Substitutions in a minibinder against a Succinivibrio acyl-CoA thioester hydrolase

The target, an acyl-CoA thioester hydrolase from Succinivibrio: MYRKPEFIISHESIIPISFHDTDAMRIVWHGNYIKFFELAREDMFNAFDFGYDMMKKHIFAMPIIECACKYRKPLKVTDKCARVVSMMTQCEGKIEIHYEVYALNSDELCAYGHTAQVMIDARTSELLFATPKPLLEAIEAFRVKKENE

The starting design, a helical minibinder of 92 residues: MRDKLDLLLDFMSVLAKKLRARGVDYEQLRRIQRFARQIFREESHGRHRMSDSDFRRAMRRVVRRLREEGVADKDFTVEDVEREIRRLRRFR

The two are predicted to dock like this:
Amino acid sequence: MYRKPEFIISHESIIPISFHDTDAMRIVWHGNYIKFFELAREDMFNAFDFGYDMMKKHIFAMPIIECACKYRKPLKVTDKCARVVSMMTQCEGKIEIHYEVYALNSDELCAYGHTAQVMIDARTSELLFATPKPLLEAIEAFRVKKENE
Amino acid sequence: MRDKLDLLLDFMSVLAKKLRARGVDYEQLRRIQRFARQIFREESHGRHRMSDSDFRRAMRRVVRRLREEGVADKDFTVEDVEREIRRLRRFR
């Protein structure tokens, strides 16, 4: 049974469903939900100004170490877009993000899941169990901005 | 037996947050993560999984070293760290 987690920050992304995301029955193939997670996560990181250029500037990488998806109601090409709510539940030590997937303009949950990322010093390949300060600062700035909206 | 990387990530997530709140800077946190990782490697005998007793022993060793270095005081306990780890797991 799904329960929405407590989170530090959240972000909503609207992701077009293409014909190529679907099988012969025009139902979104289960593997493409992981792509929707990735696109939503990228959108979220861009929203708090910590996209690829910032990771490159601070010389660390954030590989995925875990992902999972649970499927409840299929998305179809006729739904036009996936509306994905990304919720960051942990940002110290690792980045954990939970996702809820809906059809555009619907509150009925189609899928949910999570990803976990670690941080690696790009020069030495050392795991960074203490999250780099610039990332924590960007997340906190976004959290404060959202509270003031 | 639980996965050592998961246990170390849980421990260091809580530890880093608590130490940062006490003014420990990032370079010190990186040094601390390195000896914590070595202690976990020793207590797991290099394996990928740890028993609960191995995990507690590793955490005790890290906290003891932090106290010896003056980074933590007696109010910084393994029990408090374990409680916070359980809070993290509630949302999974």

The site consists mostly of target loops. One stretch, from Glu126 to Pro132, offers exposed backbone and the nonpolar side chains of Leu128, Phe129 and Ala130, with the acidic Asp121 and Glu126 to one side. A neighbouring stretch contributes Gln90, Glu92 and Lys94. In the starting design, the binder's first helix lays Leu5, Leu8, Leu9 and Met12 against target Phe129 and pairs Arg20 with target Glu92. Its second helix follows the Glu126 to Pro132 loop and reaches the acidic residues, while its fourth helix lies at the margin of the site.

The structures described here are computed, and every effect on binding comes from a calculated assessment of the interface, with nothing measured in the laboratory. Each mutant is made from, and compared with, the best design so far, called the reference. At first this is the starting design.

With tyrosine in place of Phe91, in the binder's fourth helix, predicted binding is about the same. The phenylalanine only grazes target Glu6 and His98, whereas the tyrosine rests against target Pro5. The substitution keeps the aromatic ring and adds a hydroxyl, and it appears to exchange one marginal arrangement for another of similar worth. The reference keeps Phe91.

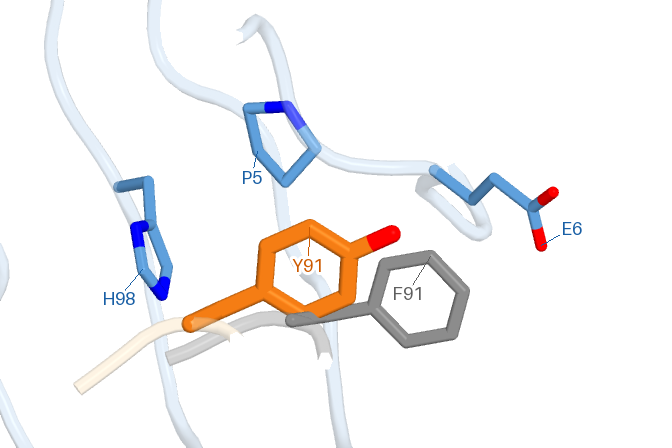
Tyrosine in place of binder Phe91 near target Pro5, Glu6 and His98, with the old side chain in gray, the new one in orange and the target's residues in blue. Throughout, dashed lines are the polar contacts of just the one model drawn; a bond that most other predictions lack is treated as absent in the text.

Phenylalanine in place of Met12, in the binder's first helix, leaves the modelled interface about as good as before. Either side chain lies against target Phe129. Elsewhere, binder Arg37 comes into contact with Phe129, and binder Ala16 loses touch with target Ala130. The position seems to accept both a flexible nonpolar chain and a ring, with no evident reward for pairing one aromatic residue with another. The substitution is not carried forward.

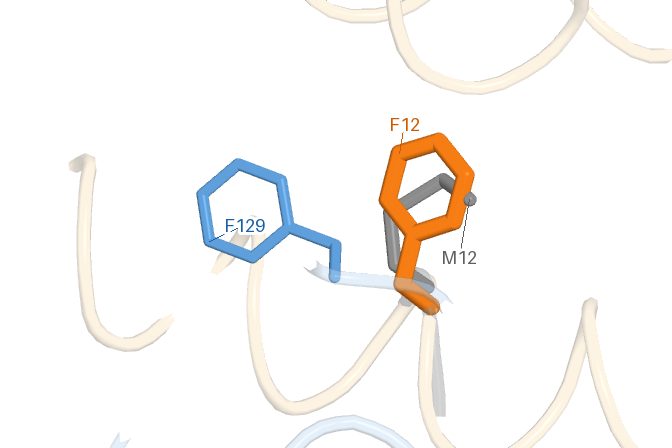
Phenylalanine in place of binder Met12, beside target Phe129.

Asparagine in place of Gln33, in the binder's second helix, makes little difference to predicted binding. The glutamine forms hydrogen bonds to the target backbone at Leu127, Phe129 and Ala130, and it lies against Leu128 and Phe129. Asparagine carries the same amide on a shorter chain and retains only the contact with Phe129, which binder Arg37 now touches too. That the hydrogen bonds can go at so little cost suggests that their net value is small, perhaps because a buried amide must give up its bonds to water to make them. The reference is unchanged.

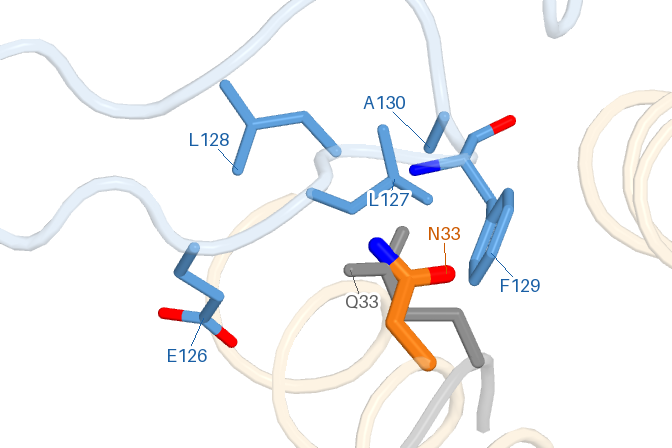
Asparagine in place of binder Gln33, along the target loop from Glu126 to Ala130.

The mutant with phenylalanine in place of Gln33 is predicted to bind worse. The ring meets target Phe129 and Ala130 but cannot make the glutamine's hydrogen bonds to the backbone. Around it, binder Ala16 and Leu29 come away from target Ala130, and binder Arg30 loses its salt bridge to target Asp121. A new salt bridge from binder Asp10 to target Lys94 does not compensate, nor do new contacts of binder Arg37 with target Phe129 and binder Phe91 with target Arg3. Since asparagine loses the same hydrogen bonds without harm, the likelier cause is that the bulky ring displaces its neighbours. The reference retains Gln33.

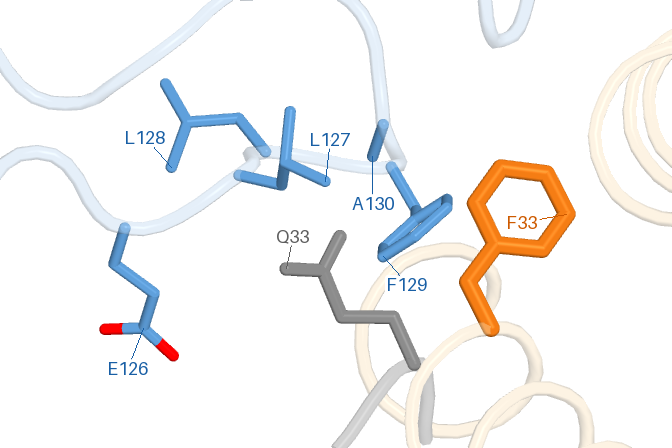
Phenylalanine in place of binder Gln33, with target Glu126, Leu127, Leu128, Phe129 and Ala130.

Valine in place of Ser13, in the binder's first helix, is predicted to weaken binding. The serine is hydrogen bonded to target Gln90 and to the backbone of target Glu92. The mutant cannot be placed reliably on the target, so its contacts are unknown. Valine has no hydroxyl and branches close to the backbone, which may make it an awkward fit in a close polar spot. The mutant is set aside.

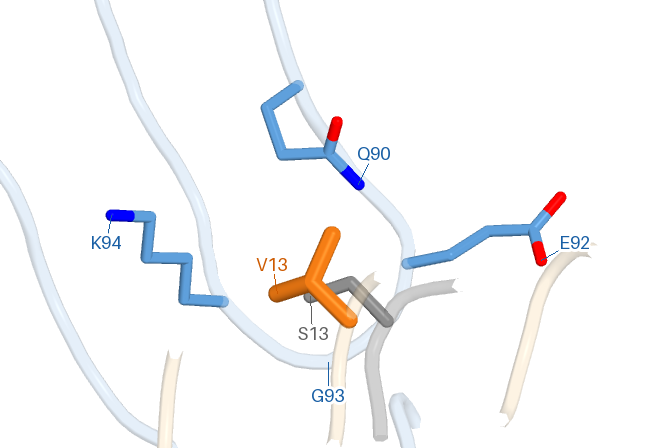
Valine in place of binder Ser13, near target Gln90, Glu92, Gly93 and Lys94.

With tyrosine in place of Leu88, in the binder's fourth helix, the modelled interface deteriorates. Both residues merely brush target Gln90, so the local contacts do not explain the result. Farther away, binder Tyr26 loses its hydrogen bond to the backbone of target Ala130 and binder Arg34 its salt bridge to target Glu126, while binder Arg92 gains a salt bridge to target Glu66. The larger ring may shift how the whole binder sits, at the expense of the second helix. Leu88 stays.

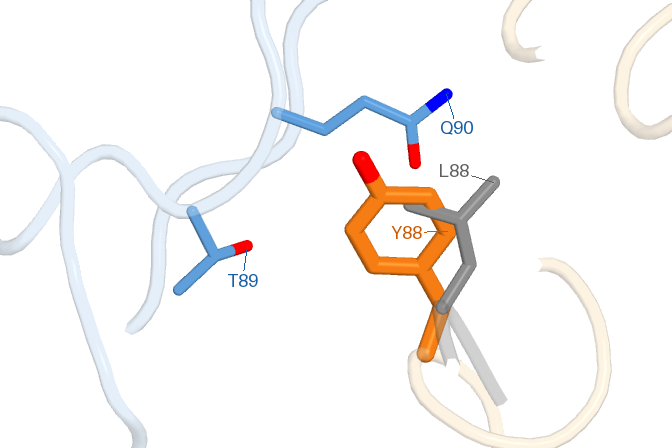
Tyrosine in place of binder Leu88, next to target Thr89 and Gln90.

Phenylalanine in place of Leu29, in the binder's second helix, gives a mutant predicted to bind far worse. The leucine sits against target Ala130, and the calculation finds no dependable arrangement of the complex with phenylalanine. Contact with a residue as small as alanine brings a side chain near the target's backbone, so a plausible reading is that there is no room for a larger, rigid ring. The reference keeps Leu29.

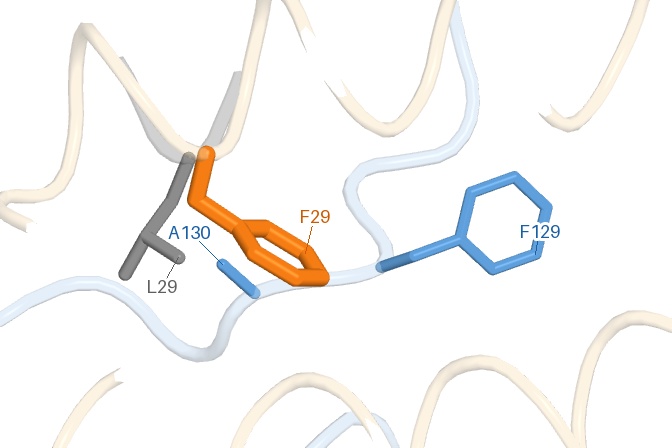
Phenylalanine in place of binder Leu29, with target Phe129 and Ala130.

Tyrosine in place of binder Gln33 is predicted to weaken binding. It removes the amide that bonds to the target backbone at Leu127, Phe129 and Ala130, and the modelled complex is too uncertain to show what the tyrosine does instead. The outcome agrees with that for phenylalanine and supports the inference that an aromatic ring is too large for this position. The substitution is dropped.

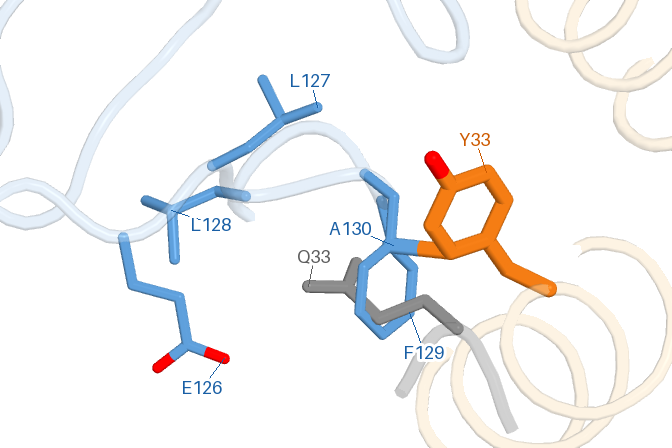
Tyrosine in place of binder Gln33, beside target residues Glu126 to Ala130.

With tyrosine in place of Arg37, a turn farther along the binder's second helix, the modelled interface improves. The arginine makes only glancing contact with target Leu127 and Phe129, whereas the tyrosine settles against Phe129. An aromatic ring offers a broad face to this nonpolar side chain and probably covers it better than a flexible, charged arginine does. The gain comes despite the loss of the salt bridge between binder Arg30 and target Asp121. This mutant becomes the reference.

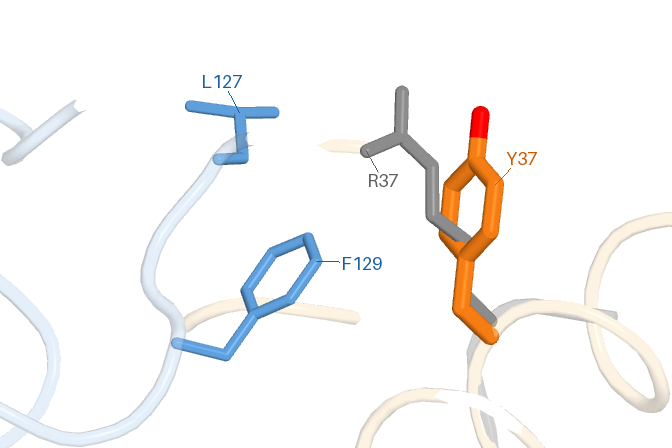
Tyrosine in place of binder Arg37, near target Leu127 and Phe129.

Glycine in place of Gln33, in the binder that now carries Tyr37, is predicted to strengthen binding. In this reference the glutamine lies against target Phe129 and Ala130 and hydrogen bonds to their backbone. Glycine hardly reaches Phe129, yet the salt bridge from binder Arg30 to target Asp121 returns. Removing the side chain may let the helix seat more comfortably on the loop, even though glycine usually makes a helix less stable. That reading fits the neutral asparagine and the unfavorable rings, although those substitutions are made without Tyr37. The new reference carries both Gly33 and Tyr37.

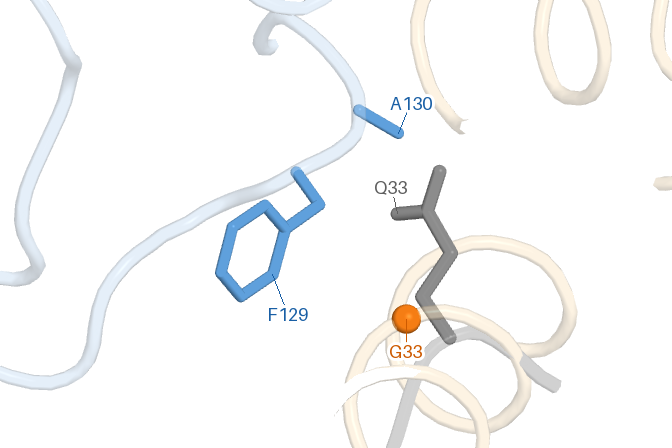
Glycine in place of binder Gln33, opposite target Phe129 and Ala130.

With glutamate in place of Arg34, in the second helix, the binder is predicted to bind far worse. The arginine lies along target Glu126 and forms a salt bridge with it, so the substitution turns an attraction into a close approach of negative charges. The disturbance extends to the binder's first helix, where Ala16 parts from target Glu92 and Ala130, Arg20 loses a hydrogen bond to the backbone of target Thr131, and Asp6 ends up near the similarly charged target Glu66. Binder Phe91 does gain a contact with target Arg3. Repulsion at Glu126 is the likely origin of the loss, and Arg34 is retained.

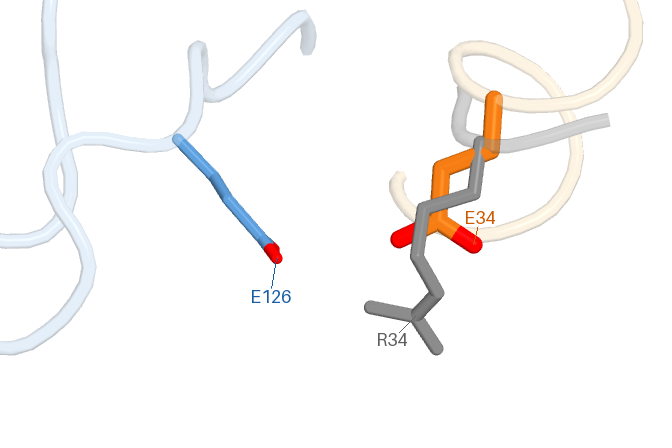
Glutamate in place of binder Arg34, facing target Glu126.

Tyrosine in place of Phe91, now in the binder with Gly33 and Tyr37, leaves predicted binding essentially level. Here either ring rests on target Glu6, and the mutant loses the contact between binder Leu88 and target Gln90. As in the starting design, the added hydroxyl seems to bring no net benefit at this edge of the site. The reference stays as it is.

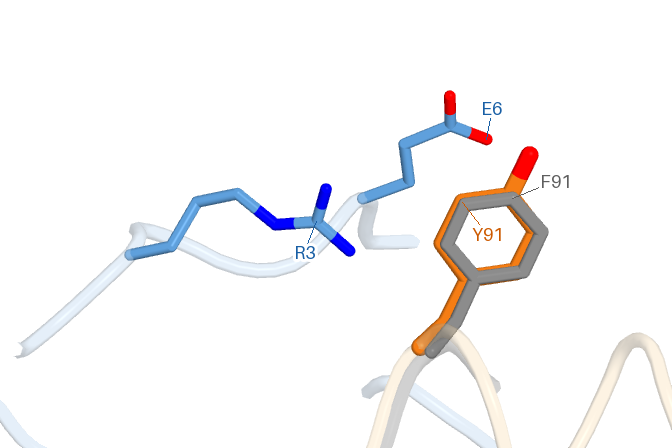
Tyrosine in place of binder Phe91, with target Arg3 and Glu6.

The mutant with methionine in place of Leu88 is predicted to bind about as well as the reference. The binder's leucine lies against target Gln90 in this reference, and methionine only skims it. Loosening that contact apparently costs little. Set beside the earlier tyrosine, the result suggests that the position takes a flexible chain of about leucine's size more readily than a large ring. Methionine is not adopted.

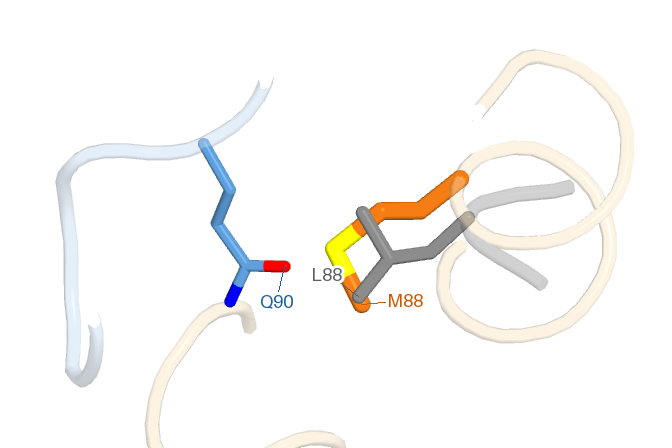
Methionine in place of binder Leu88, beside target Gln90.

Alanine in place of binder Ser13 has no clear effect on predicted binding. The serine's hydrogen bond to target Gln90 disappears, leaving alanine in faint contact with Gln90 and Glu92. Meanwhile binder Leu5 gains a contact with target Phe129, and binder Phe91 loses its contact with target Glu6. The hydroxyl thus appears dispensable, which points to size or branching as the more likely trouble with valine at this position. The reference keeps Ser13.

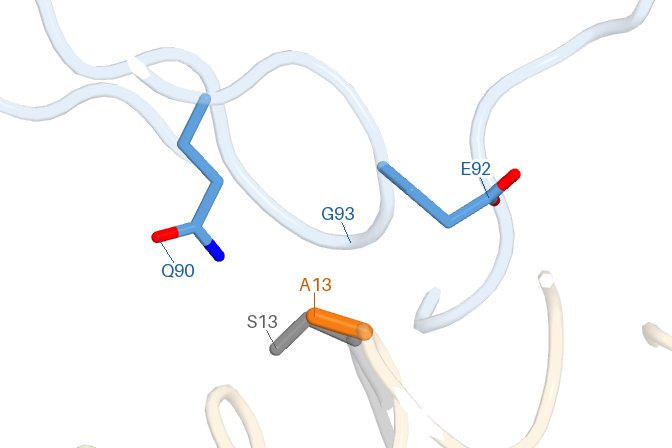
Alanine in place of binder Ser13, near target Gln90, Glu92 and Gly93.

With glutamate in place of Arg90, in the binder's fourth helix, the modelled interface is about equally good. Neither residue makes a lasting contact with the target. The contrast with the same charge reversal at Arg34 suggests that a charge matters through its immediate partner on the target more than through the binder's overall charge. The substitution is not kept.

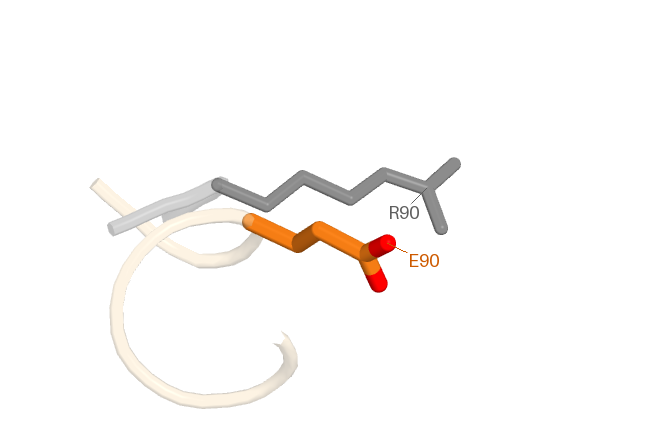
Glutamate in place of binder Arg90, with no target residue near enough to be drawn.

The best design overall has glycine in place of Gln33 and tyrosine in place of Arg37. It is predicted to bind far better than the starting design, and its interface is modelled with confidence.

Its sequence: MRDKLDLLLDFMSVLAKKLRARGVDYEQLRRIGRFAYQIFREESHGRHRMSDSDFRRAMRRVVRRLREEGVADKDFTVEDVEREIRRLRRFR

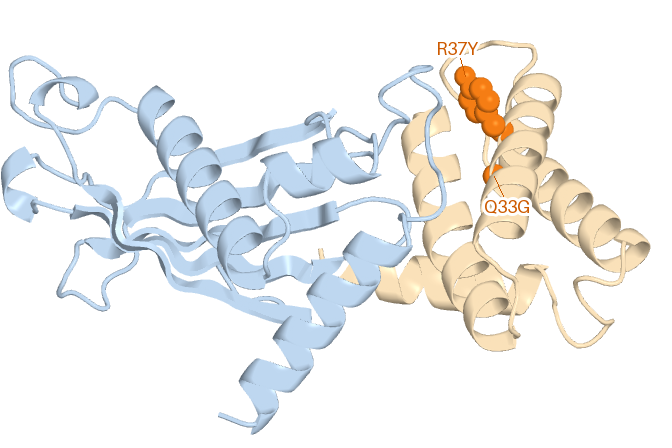
The whole final complex, with the target in pale blue, the binder in pale orange and the substituted positions, Gly33 and Tyr37, as orange spheres.

Against this target, the predictions favor a binder that surrounds target Phe129 with nonpolar side chains and fits closely over target Ala130. Binder Leu8, Leu9 and Met12 cover Phe129 from the first helix, with phenylalanine an equal alternative at position 12, and tyrosine at position 37 adds cover from the second. Binder Ala16, Tyr26 and Leu29 meet Ala130, and Tyr26 also hydrogen bonds to its backbone. Around this core, the favored design sets arginines against the target's acidic residues: binder Arg34 with Glu126, Arg30 with Asp121 and Glu126, and Arg20 with Glu92. Of these, only Arg34 is tested by substitution, and reversing its charge is predicted to weaken binding greatly.

The predictions also favor modest side chains where the two proteins appear to come close. Binder position 33 does best with glycine, at least alongside Tyr37, even at the cost of hydrogen bonds to the target backbone. Position 13 suits serine or alanine, and position 29 suits leucine. The substitutions to avoid are phenylalanine at 29, an aromatic ring at 33, valine at 13, tyrosine at 88 and a negative charge facing target Glu126. On the binder's fourth helix, methionine at 88, glutamate at 90 and tyrosine at 91 are tolerated but bring no predicted gain.